User: The target is a DUF3368 domain-containing protein from Halobacteria, possibly a single domain of it. Where does this minibinder sit on it?

Target: MREWVFDATPLIYLATVDRLDVVASSPQPVTTERVYEEVVTDGLAAGHVDARRLERFAEASLHVESVAKTPLFERLQSMSALSDADVSVLIHAAETDGIAVMDERAGRSVADVEDIEVHGTAYLLLSCVERGELSADEATTLLDALLDAGWYCAPNLYAKLTTALARLDD

Starting binder: MFNGLTVEQIKERLNEEFDRRYGDDPDADIEASAAFADELAAKAKAVDRQAEAEGTLTDDVLELIEEWFDIAQIYNFIKEVENR

Modelled complex:
């Protein structure tokens, strides 16, 4: 079973809408120390309310992996303006033959060049419905909550995603 | 702008062509739909590389790429599930 390596953005949005259970239900959910530092450690220092929720969630349900600054790490940093946290997600996914879960275009472009499997939050929803963890209606409700929280989804993508969720639940 | 079109006009034309060929009909040919979505994602990536090389990359181009990349992944997900 492959690790699902979560970047900051999916974690933050799912915490905002109180649906970190989607992360917990994912196959082998992990993140990196650098992502944890960004969303928990720095979030707590800045007074972000969701940082406490993420801290509790990580203690209960999420493995936090250490990622060394290898030559591959340094090469990925040089290919883009990615943060060290984003690079750490890609490196861990590459080293474990895992799946990087990230929504940022720059990170997904690097993953494509390096042949690292990458998926966004839409994939999480599709997988939850396919596994029977959510109905299509529940996944659409979650999608709407993410949009209300500021997660971006283009109108055409929304239409095709909701149709695909219904098809998978059929 | 690419080839005299705004990004919004390009998005509209791509969506119309996809819907013309495949729509969301339950009887739609999923493998053909996935193949076409992959082709559109590849074209969007090629536009991005060209815009970046020419120094014309904009947020509108990035938005187009992300939209069609995600659409391609939706149809590839369905294809994988239905080929099990």
């Amino acid at each position: 079973m492959r690790e699902w390596v979560f970047d900051a953005t999916p974690l933050i949005y799912l915490a905002t809408v109180d649906r970190l259970d989607v992360v917990a239900s994912s196959p082998q959910p992990v993140t990196t120390e650098r992502v944890y530092e960004e969303v928990v450690t720095d979030g707590l220092a800045a007074g972000h309310v969701d940082a406490r929720r993420l801290e509790r969630f990580a203690e209960a349900s999420l493995h936090v992996e250490s990622v060394a600054k290898t030559p591959l790490f340094e090469r990925l940093q040089s290919m883009s303006a990615l943060s060290d946290a984003d690079v750490s997600v890609l490196i861990h996914a590459a080293e474990t033959d895992g799946i990087a879960v990230m929504d940022e275009r720059a990170g997904r472009s690097v993953a494509d060049v390096e042949d690292i499997e990458v998926h966004g939050t839409a994939y999480l929803l599709l997988s939850c419905v396919e596994r029977g963890e959510l109905s299509a209606d529940e996944a659409t409700t979650l999608l709407d909550a993410l949009l209300d929280a500021g997660w971006y989804c283009a109108p055409n993508l929304y239409a095709k995603l909701t149709t695909a969720l219904a098809r998978l639940d059929d | 702008m690419f080839n005299g079109l705004t990004v919004e006009q390009i998005k509209e034309r791509l969506n119309e062509e996809f819907d013309r060929r495949y729509g969301d009909d339950p009887d739609a040919d999923i493998e053909a739909s996935a193949a076409f979505a992959d082709e559109l994602a590849a074209k969007a990536k090629a536009v991005d590389r060209q815009a970046e090389a020419e120094g014309t990359l904009t947020d509108d181009v990035l938005e187009l790429i992300e939209e069609w990349f995600d659409i391609a992944q939706i149809y590839n997900f369905i294809k994988e599930v239905e080929n099990r």

Expert: The site is mostly helical, with a hydrophobic patch (Leu126, Leu157, Leu161, Ala164, Leu168) among charged residues (Arg105, Arg108, Asp112, Glu130, Lys160, Arg167). The binder meets it mainly with its third helix. The binder has 84 residues, so every higher number belongs to the target. All structures and changes in binding here are computed, not measured.

User: True or false: E67R would cost the binder some of its binding.

Expert: True, the predicted loss is large. In helix 3, binder Glu67 rests against target Ala154 and hydrogen-bonds to Asn156. Arginine is longer and oppositely charged, so it may fit poorly, but this candidate cannot be placed reliably and its contacts are unknown. The starting design remains the current lead.

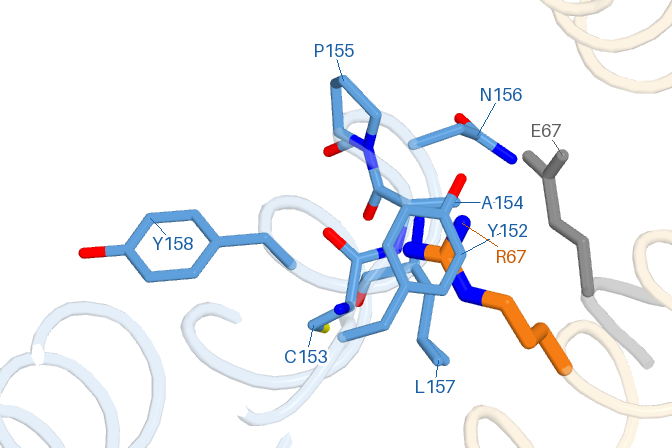
E67R is overlaid on the earlier pose, with the old side chain gray, the new one orange, and target residues including Ala154 and Asn156 blue. In every panel, a dashed line is a polar contact in that particular model; the description keeps to bonds found in a majority of the models.

User: How does F69E affect recognition of the target?

Expert: Predicted recognition improves. Binder Phe69 lies against target Arg108, whereas glutamate forms a salt bridge with Arg105, which plausibly outweighs having Asp112's negative charge nearby. The backbone of binder Pro26 and Ala28 also gains hydrogen bonds to Arg167. This becomes the current lead.

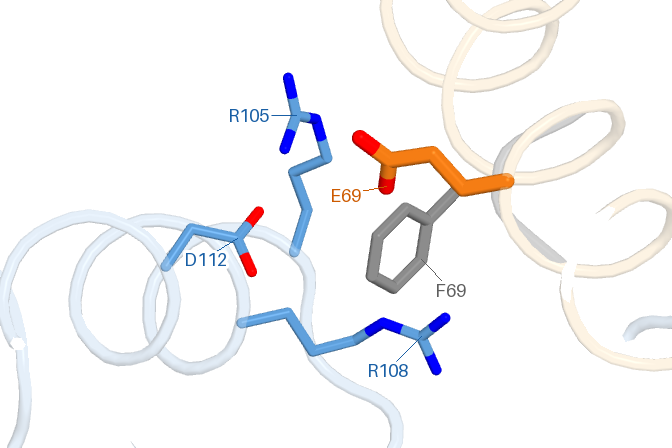
F69E is shown with target Arg105, Arg108 and Asp112.

User: Up, down, or flat: binding after R84A?

Expert: Flat, in the prediction. The binder's terminal Arg84 pairs with target Glu130, while alanine makes no lasting contact. A salt bridge at a potentially mobile chain end may be worth little. The mutation is not kept.

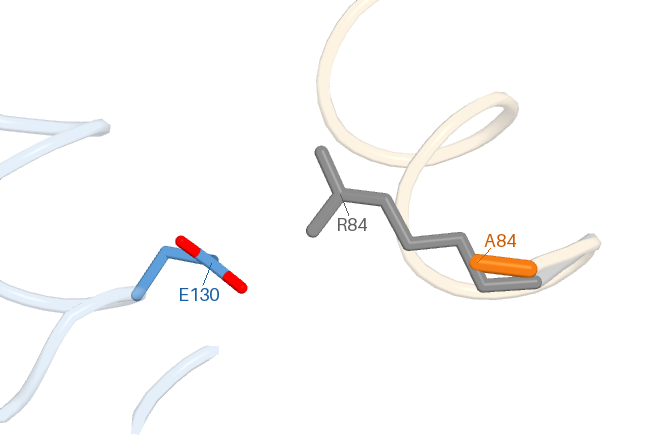
R84A is shown with target Glu130.

User: Would Q73N+V81N hurt the binder's grip?

Expert: No, binding is expected to hold steady. Shortening binder Gln73 removes its hydrogen bonds to target His119 and the Val118 backbone, while Asn81 touches Glu130 and Leu168 as valine does. Those bonds seem dispensable in this pairing. The current lead stays.

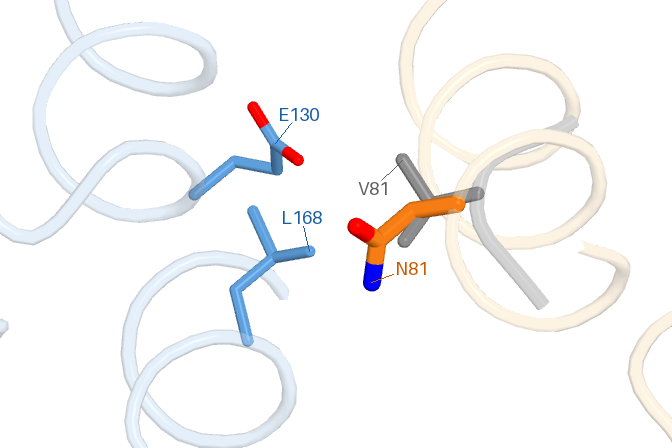
V81N is shown with target Glu130 and Leu168.

User: Evaluate E69Y+Q73N: better binder, worse binder, or equivalent?

Expert: A worse binder, by prediction. Tyr69 trades the Arg105 salt bridge for packing against Arg108, Asn73 again loses the hydrogen bonds, and binder Glu63 gains contact with Tyr152. The earlier tolerance of Q73N points toward the lost salt bridge, but neither mutation is isolated. Neither is kept.

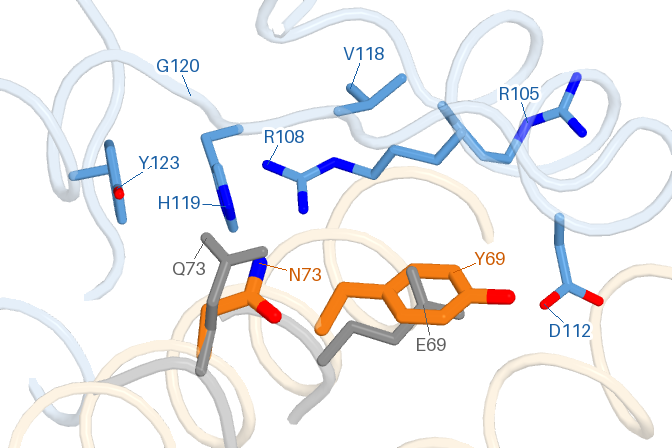
E69Y+Q73N is shown with target Arg105, Arg108, Val118 and His119.

User: True or false: I71F+Y75W would cost some binding.

Expert: True, predicted binding falls sharply. Phe71 keeps isoleucine's contacts with target Leu157 and Lys160 and adds Asn156, but Trp75 only grazes Lys160, which tyrosine lies against. Binder Asn15 and Ala28 lose their hydrogen bonds to the target, and Glu67 leaves Ala154. The combined bulk may disturb the fit, and the pair is dropped.

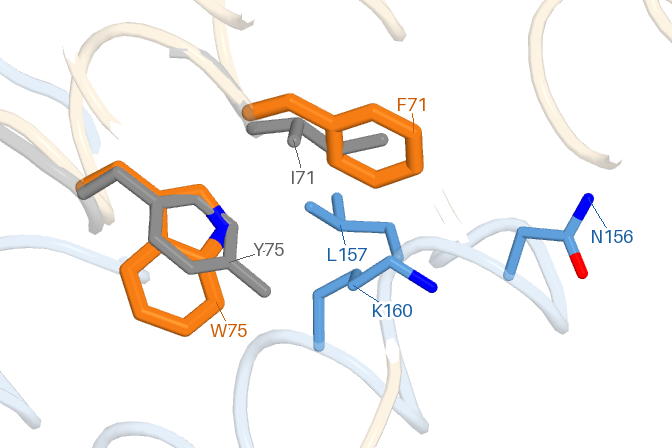
I71F+Y75W is shown with target Asn156, Leu157 and Lys160.

User: What does I74L do to recognition?

Expert: Modelled recognition is essentially the same. Binder Ile74 sits against target Leu126 and Leu161, and leucine keeps both while reaching Lys160 and Ala164. Either hydrophobic shape appears adequate, so extra contacts need not mean a gain. Isoleucine stays.

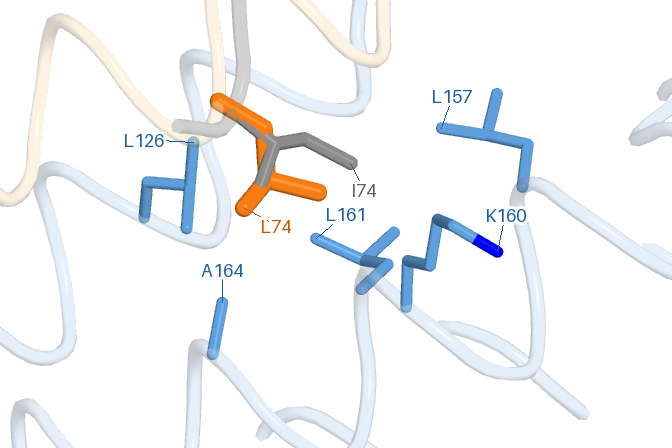
I74L is shown with target Leu126, Lys160, Leu161 and Ala164.

User: Up, down, or flat after D27F?

Expert: Up, by a large predicted margin. Asp27, in a binder loop, hardly reaches target Arg167, whereas phenylalanine lies across Thr163, Ala164 and Arg167. Binder Pro26, Ala28 and Ile30 lose their contacts with Arg167, but covering this helical surface with a ring probably more than compensates. D27F joins F69E in the current lead.

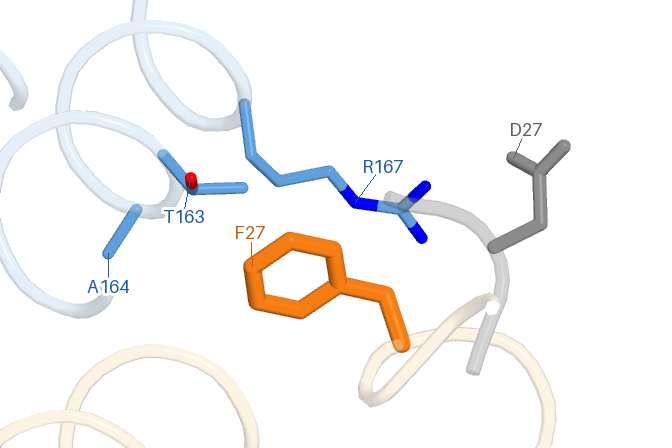
D27F is shown with target Thr163, Ala164 and Arg167, the old binder overlaid on the new pose.

User: Would K45E weaken the grip?

Expert: No, predicted binding holds. In helix 2, binder Lys45 forms a salt bridge with target Asp112, and glutamate puts like charges together instead. The contacts do not explain why this goes unpenalised. The current lead is unchanged.

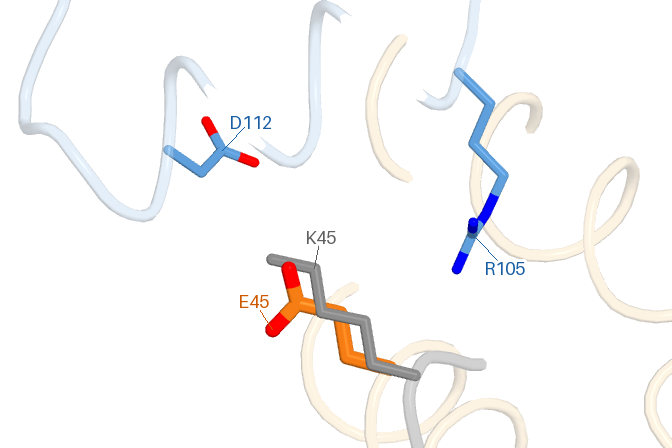
K45E is shown with target Arg105 and Asp112.

User: Evaluate F27S: better, worse, or equivalent?

Expert: Far worse, as modelled. Serine touches and hydrogen-bonds to target Arg167 but gives up the ring's contacts with Thr163 and Ala164. Polar bonds apparently cannot replace broad packing here, so Phe27 stays.

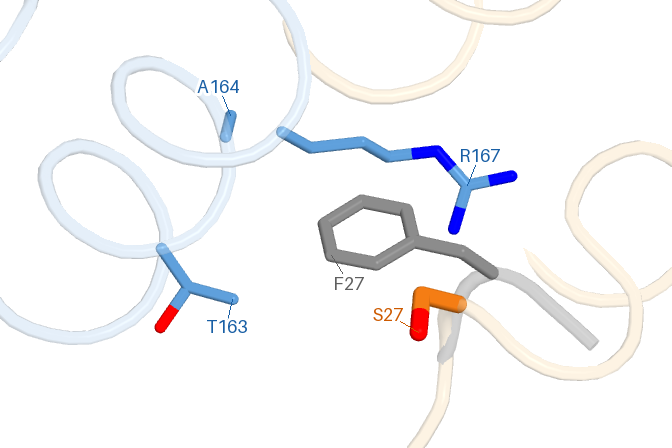
F27S is shown with target Thr163, Ala164 and Arg167.

User: True or false: K45I+I65E would cost some binding.

Expert: False, it is predicted to gain binding. Ile45 gives up the Asp112 salt bridge. Ile65 has no stable target contact in the current lead, whereas Glu65 lies against Arg105 and pairs with its charge. Binder Asp48 also gains a bridge to Arg105, while Glu66 stops packing there. Surrounding that arginine with acids may explain the gain, though the mutations are not separated. Both enter the current lead.

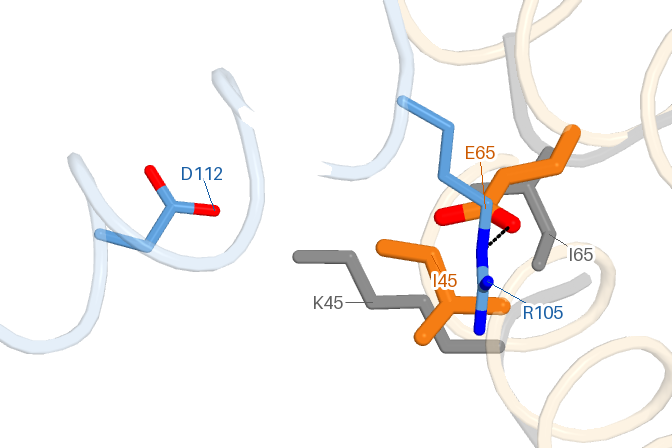
K45I+I65E is shown with target Arg105 and Asp112.

User: How does recognition respond to V81Y?

Expert: It looks unchanged in the prediction. Near the end of helix 3, tyrosine meets target Glu130 and Leu168 just as valine does, and binder Ile78 gains contact with Arg167. Like the asparagine candidate, this suggests a permissive position. Valine stays.

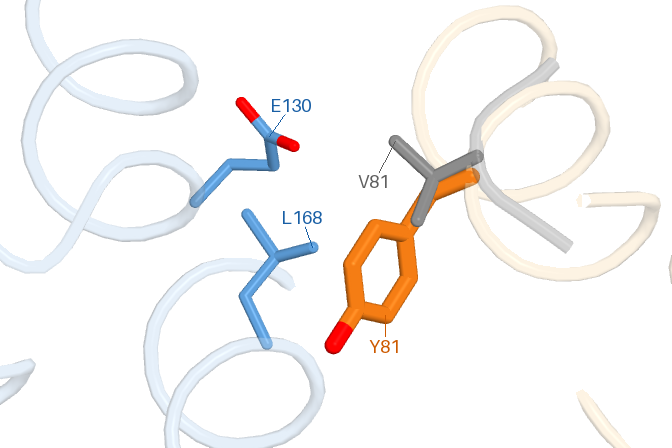
V81Y is shown with target Glu130 and Leu168.

User: Up, down, or flat: binding after F27W?

Expert: Computed binding is flat. Tryptophan covers target Thr163, Ala164 and Arg167 like phenylalanine, and binder Ile74 picks up Lys160. Either aromatic seems to cover enough surface, and the current lead keeps Phe27.

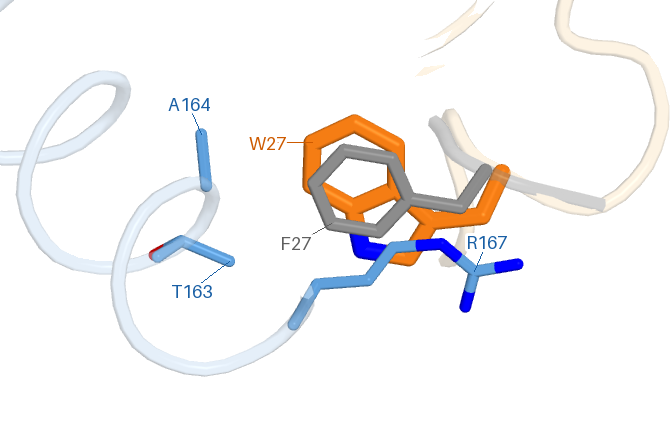
F27W is shown with target Thr163, Ala164 and Arg167.

User: Would E63Y+D70M hurt the grip?

Expert: No, it is expected to hold. Tyr63 preserves glutamate's contact with target Tyr152. Met70 still touches Leu157 but lacks aspartate's salt bridge to Arg108, and binder Gln73 loses its hydrogen bond to His119. These polar links may be minor, or the substitutions may offset each other. Neither is carried forward.

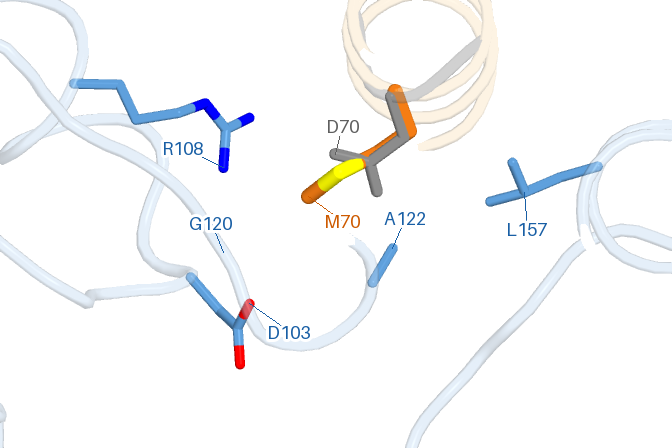
D70M is shown with target Asp103, Arg108 and Leu157.

User: Evaluate R49E: better, worse, or equivalent?

Expert: Equivalent, by prediction. Neither arginine nor glutamate at this helix 2 position holds a contact with the target, suggesting that added negative charge does little without a partner. Arg49 stays.

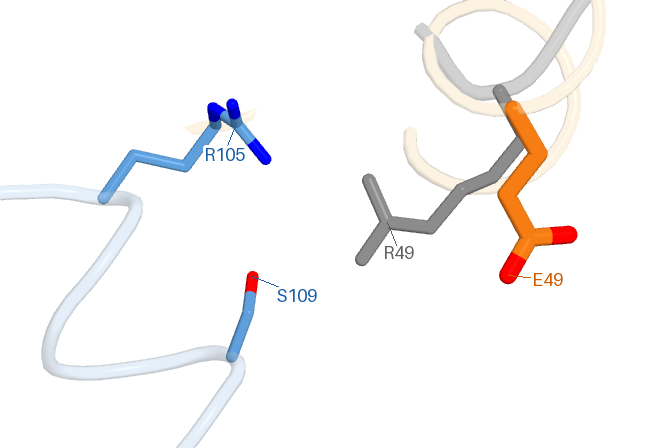
R49E is shown with target Arg105 and Ser109.

User: True or false: I71N+F77D would cost some binding.

Expert: True, with a large computed loss. Binder Ile71 contacts target Leu157 and Lys160, while Phe77 nestles among Tyr123, Leu126, Ser127, Glu130 and Leu168. The candidate has no trustworthy placement, so its contacts are unknown. Small polar replacements probably strip away central hydrophobic packing, but the blame cannot be divided. The pair is dropped.

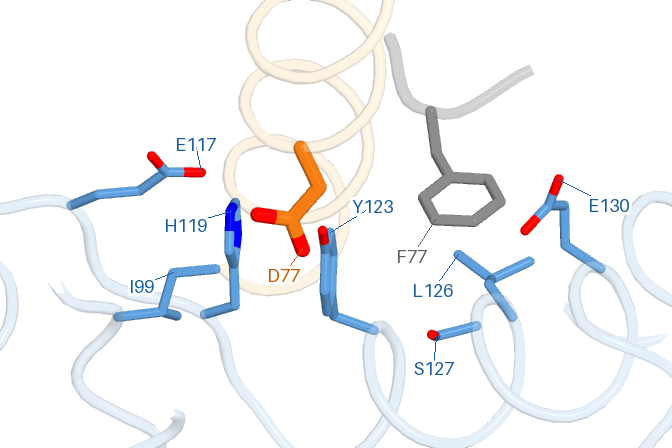
F77D is overlaid on the earlier pose beside target Tyr123, Leu126, Ser127 and Glu130.

User: What is the effect of S33A+E69F on recognition?

Expert: Predicted recognition is about the same. Binder position 33 has no stable target contact either way. Phe69 settles against Arg108 and Val118 and removes a like charge near Asp112, while Glu65 loses its Arg105 bridge and Ile74 gains Lys160. In the current lead, Glu69 no longer pairs with Arg105, which may be why it is now replaceable. Neither mutation is kept.

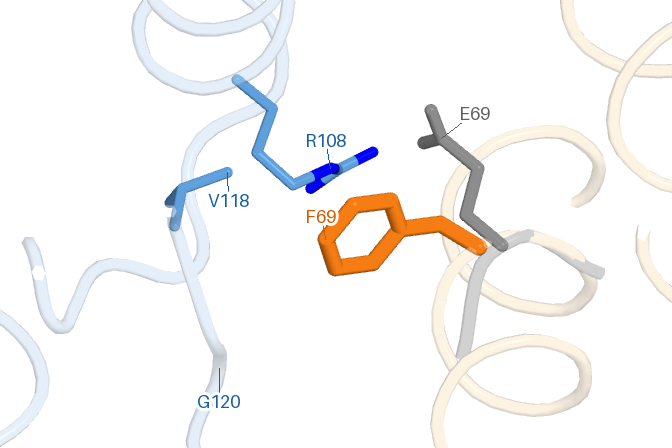
E69F is shown with target Arg108, Val118 and Gly120.

User: Up, down, or flat: E67R on the current lead?

Expert: Down, in the prediction. Arginine only brushes target Tyr152 and Ala154, losing glutamate's packing and its hydrogen bond to Asn156. Binder Asn15 also stops packing against Asn156, and Ile71 against Leu157. Arginine seems a poor fit in both backgrounds, so Glu67 stays.

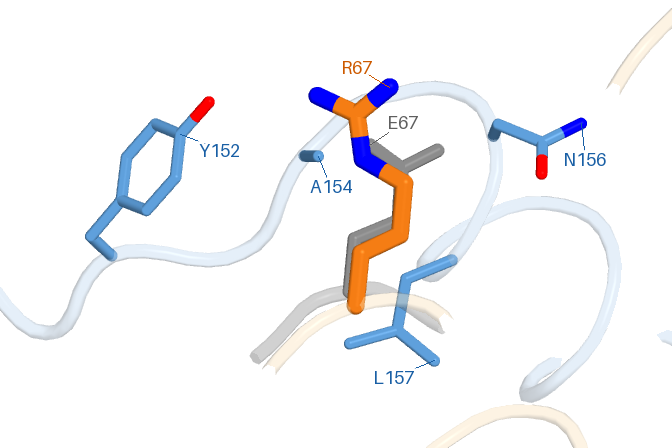
E67R is shown with target Tyr152, Ala154, Asn156 and Leu157.

User: Which design ranks best overall?

Expert: The one carrying D27F+K45I+I65E+F69E, which has a confidently modelled interface and is predicted to bind far better than the start.

Its sequence: MFNGLTVEQIKERLNEEFDRRYGDDPFADIEASAAFADELAAKAIAVDRQAEAEGTLTDDVLELEEEWEDIAQIYNFIKEVENR

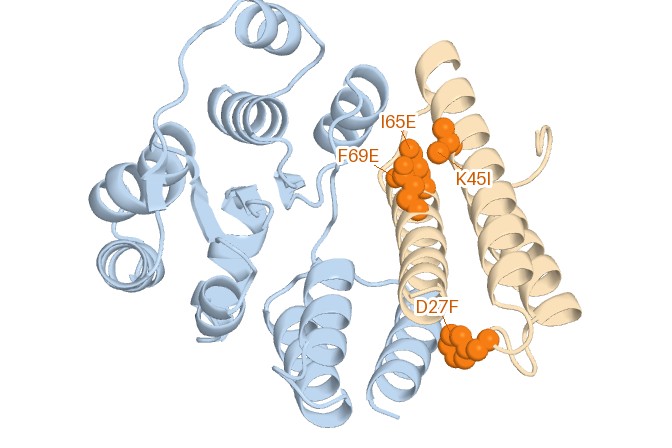
The final complex has the target pale blue and the binder pale orange, with side chains that differ from the start as orange spheres.

User: What does this target want from a binder?

Expert: The predictions favor a hydrophobic face on helix 3, built around Ile71, isoleucine or leucine at 74, and Phe77, plus an aromatic at loop position 27 to cover target Thr163, Ala164 and Arg167. They also favor binder Glu67 beside Asn156, and acids within reach of Arg105, supplied in the best design by Asp48, Glu52 and Glu65. Binder positions 45, 49, 81 and 84 look tolerant.

They disfavor arginine at 67, serine or aspartate at 27, enlarging 71 and 75 together, and making 71 and 77 polar together.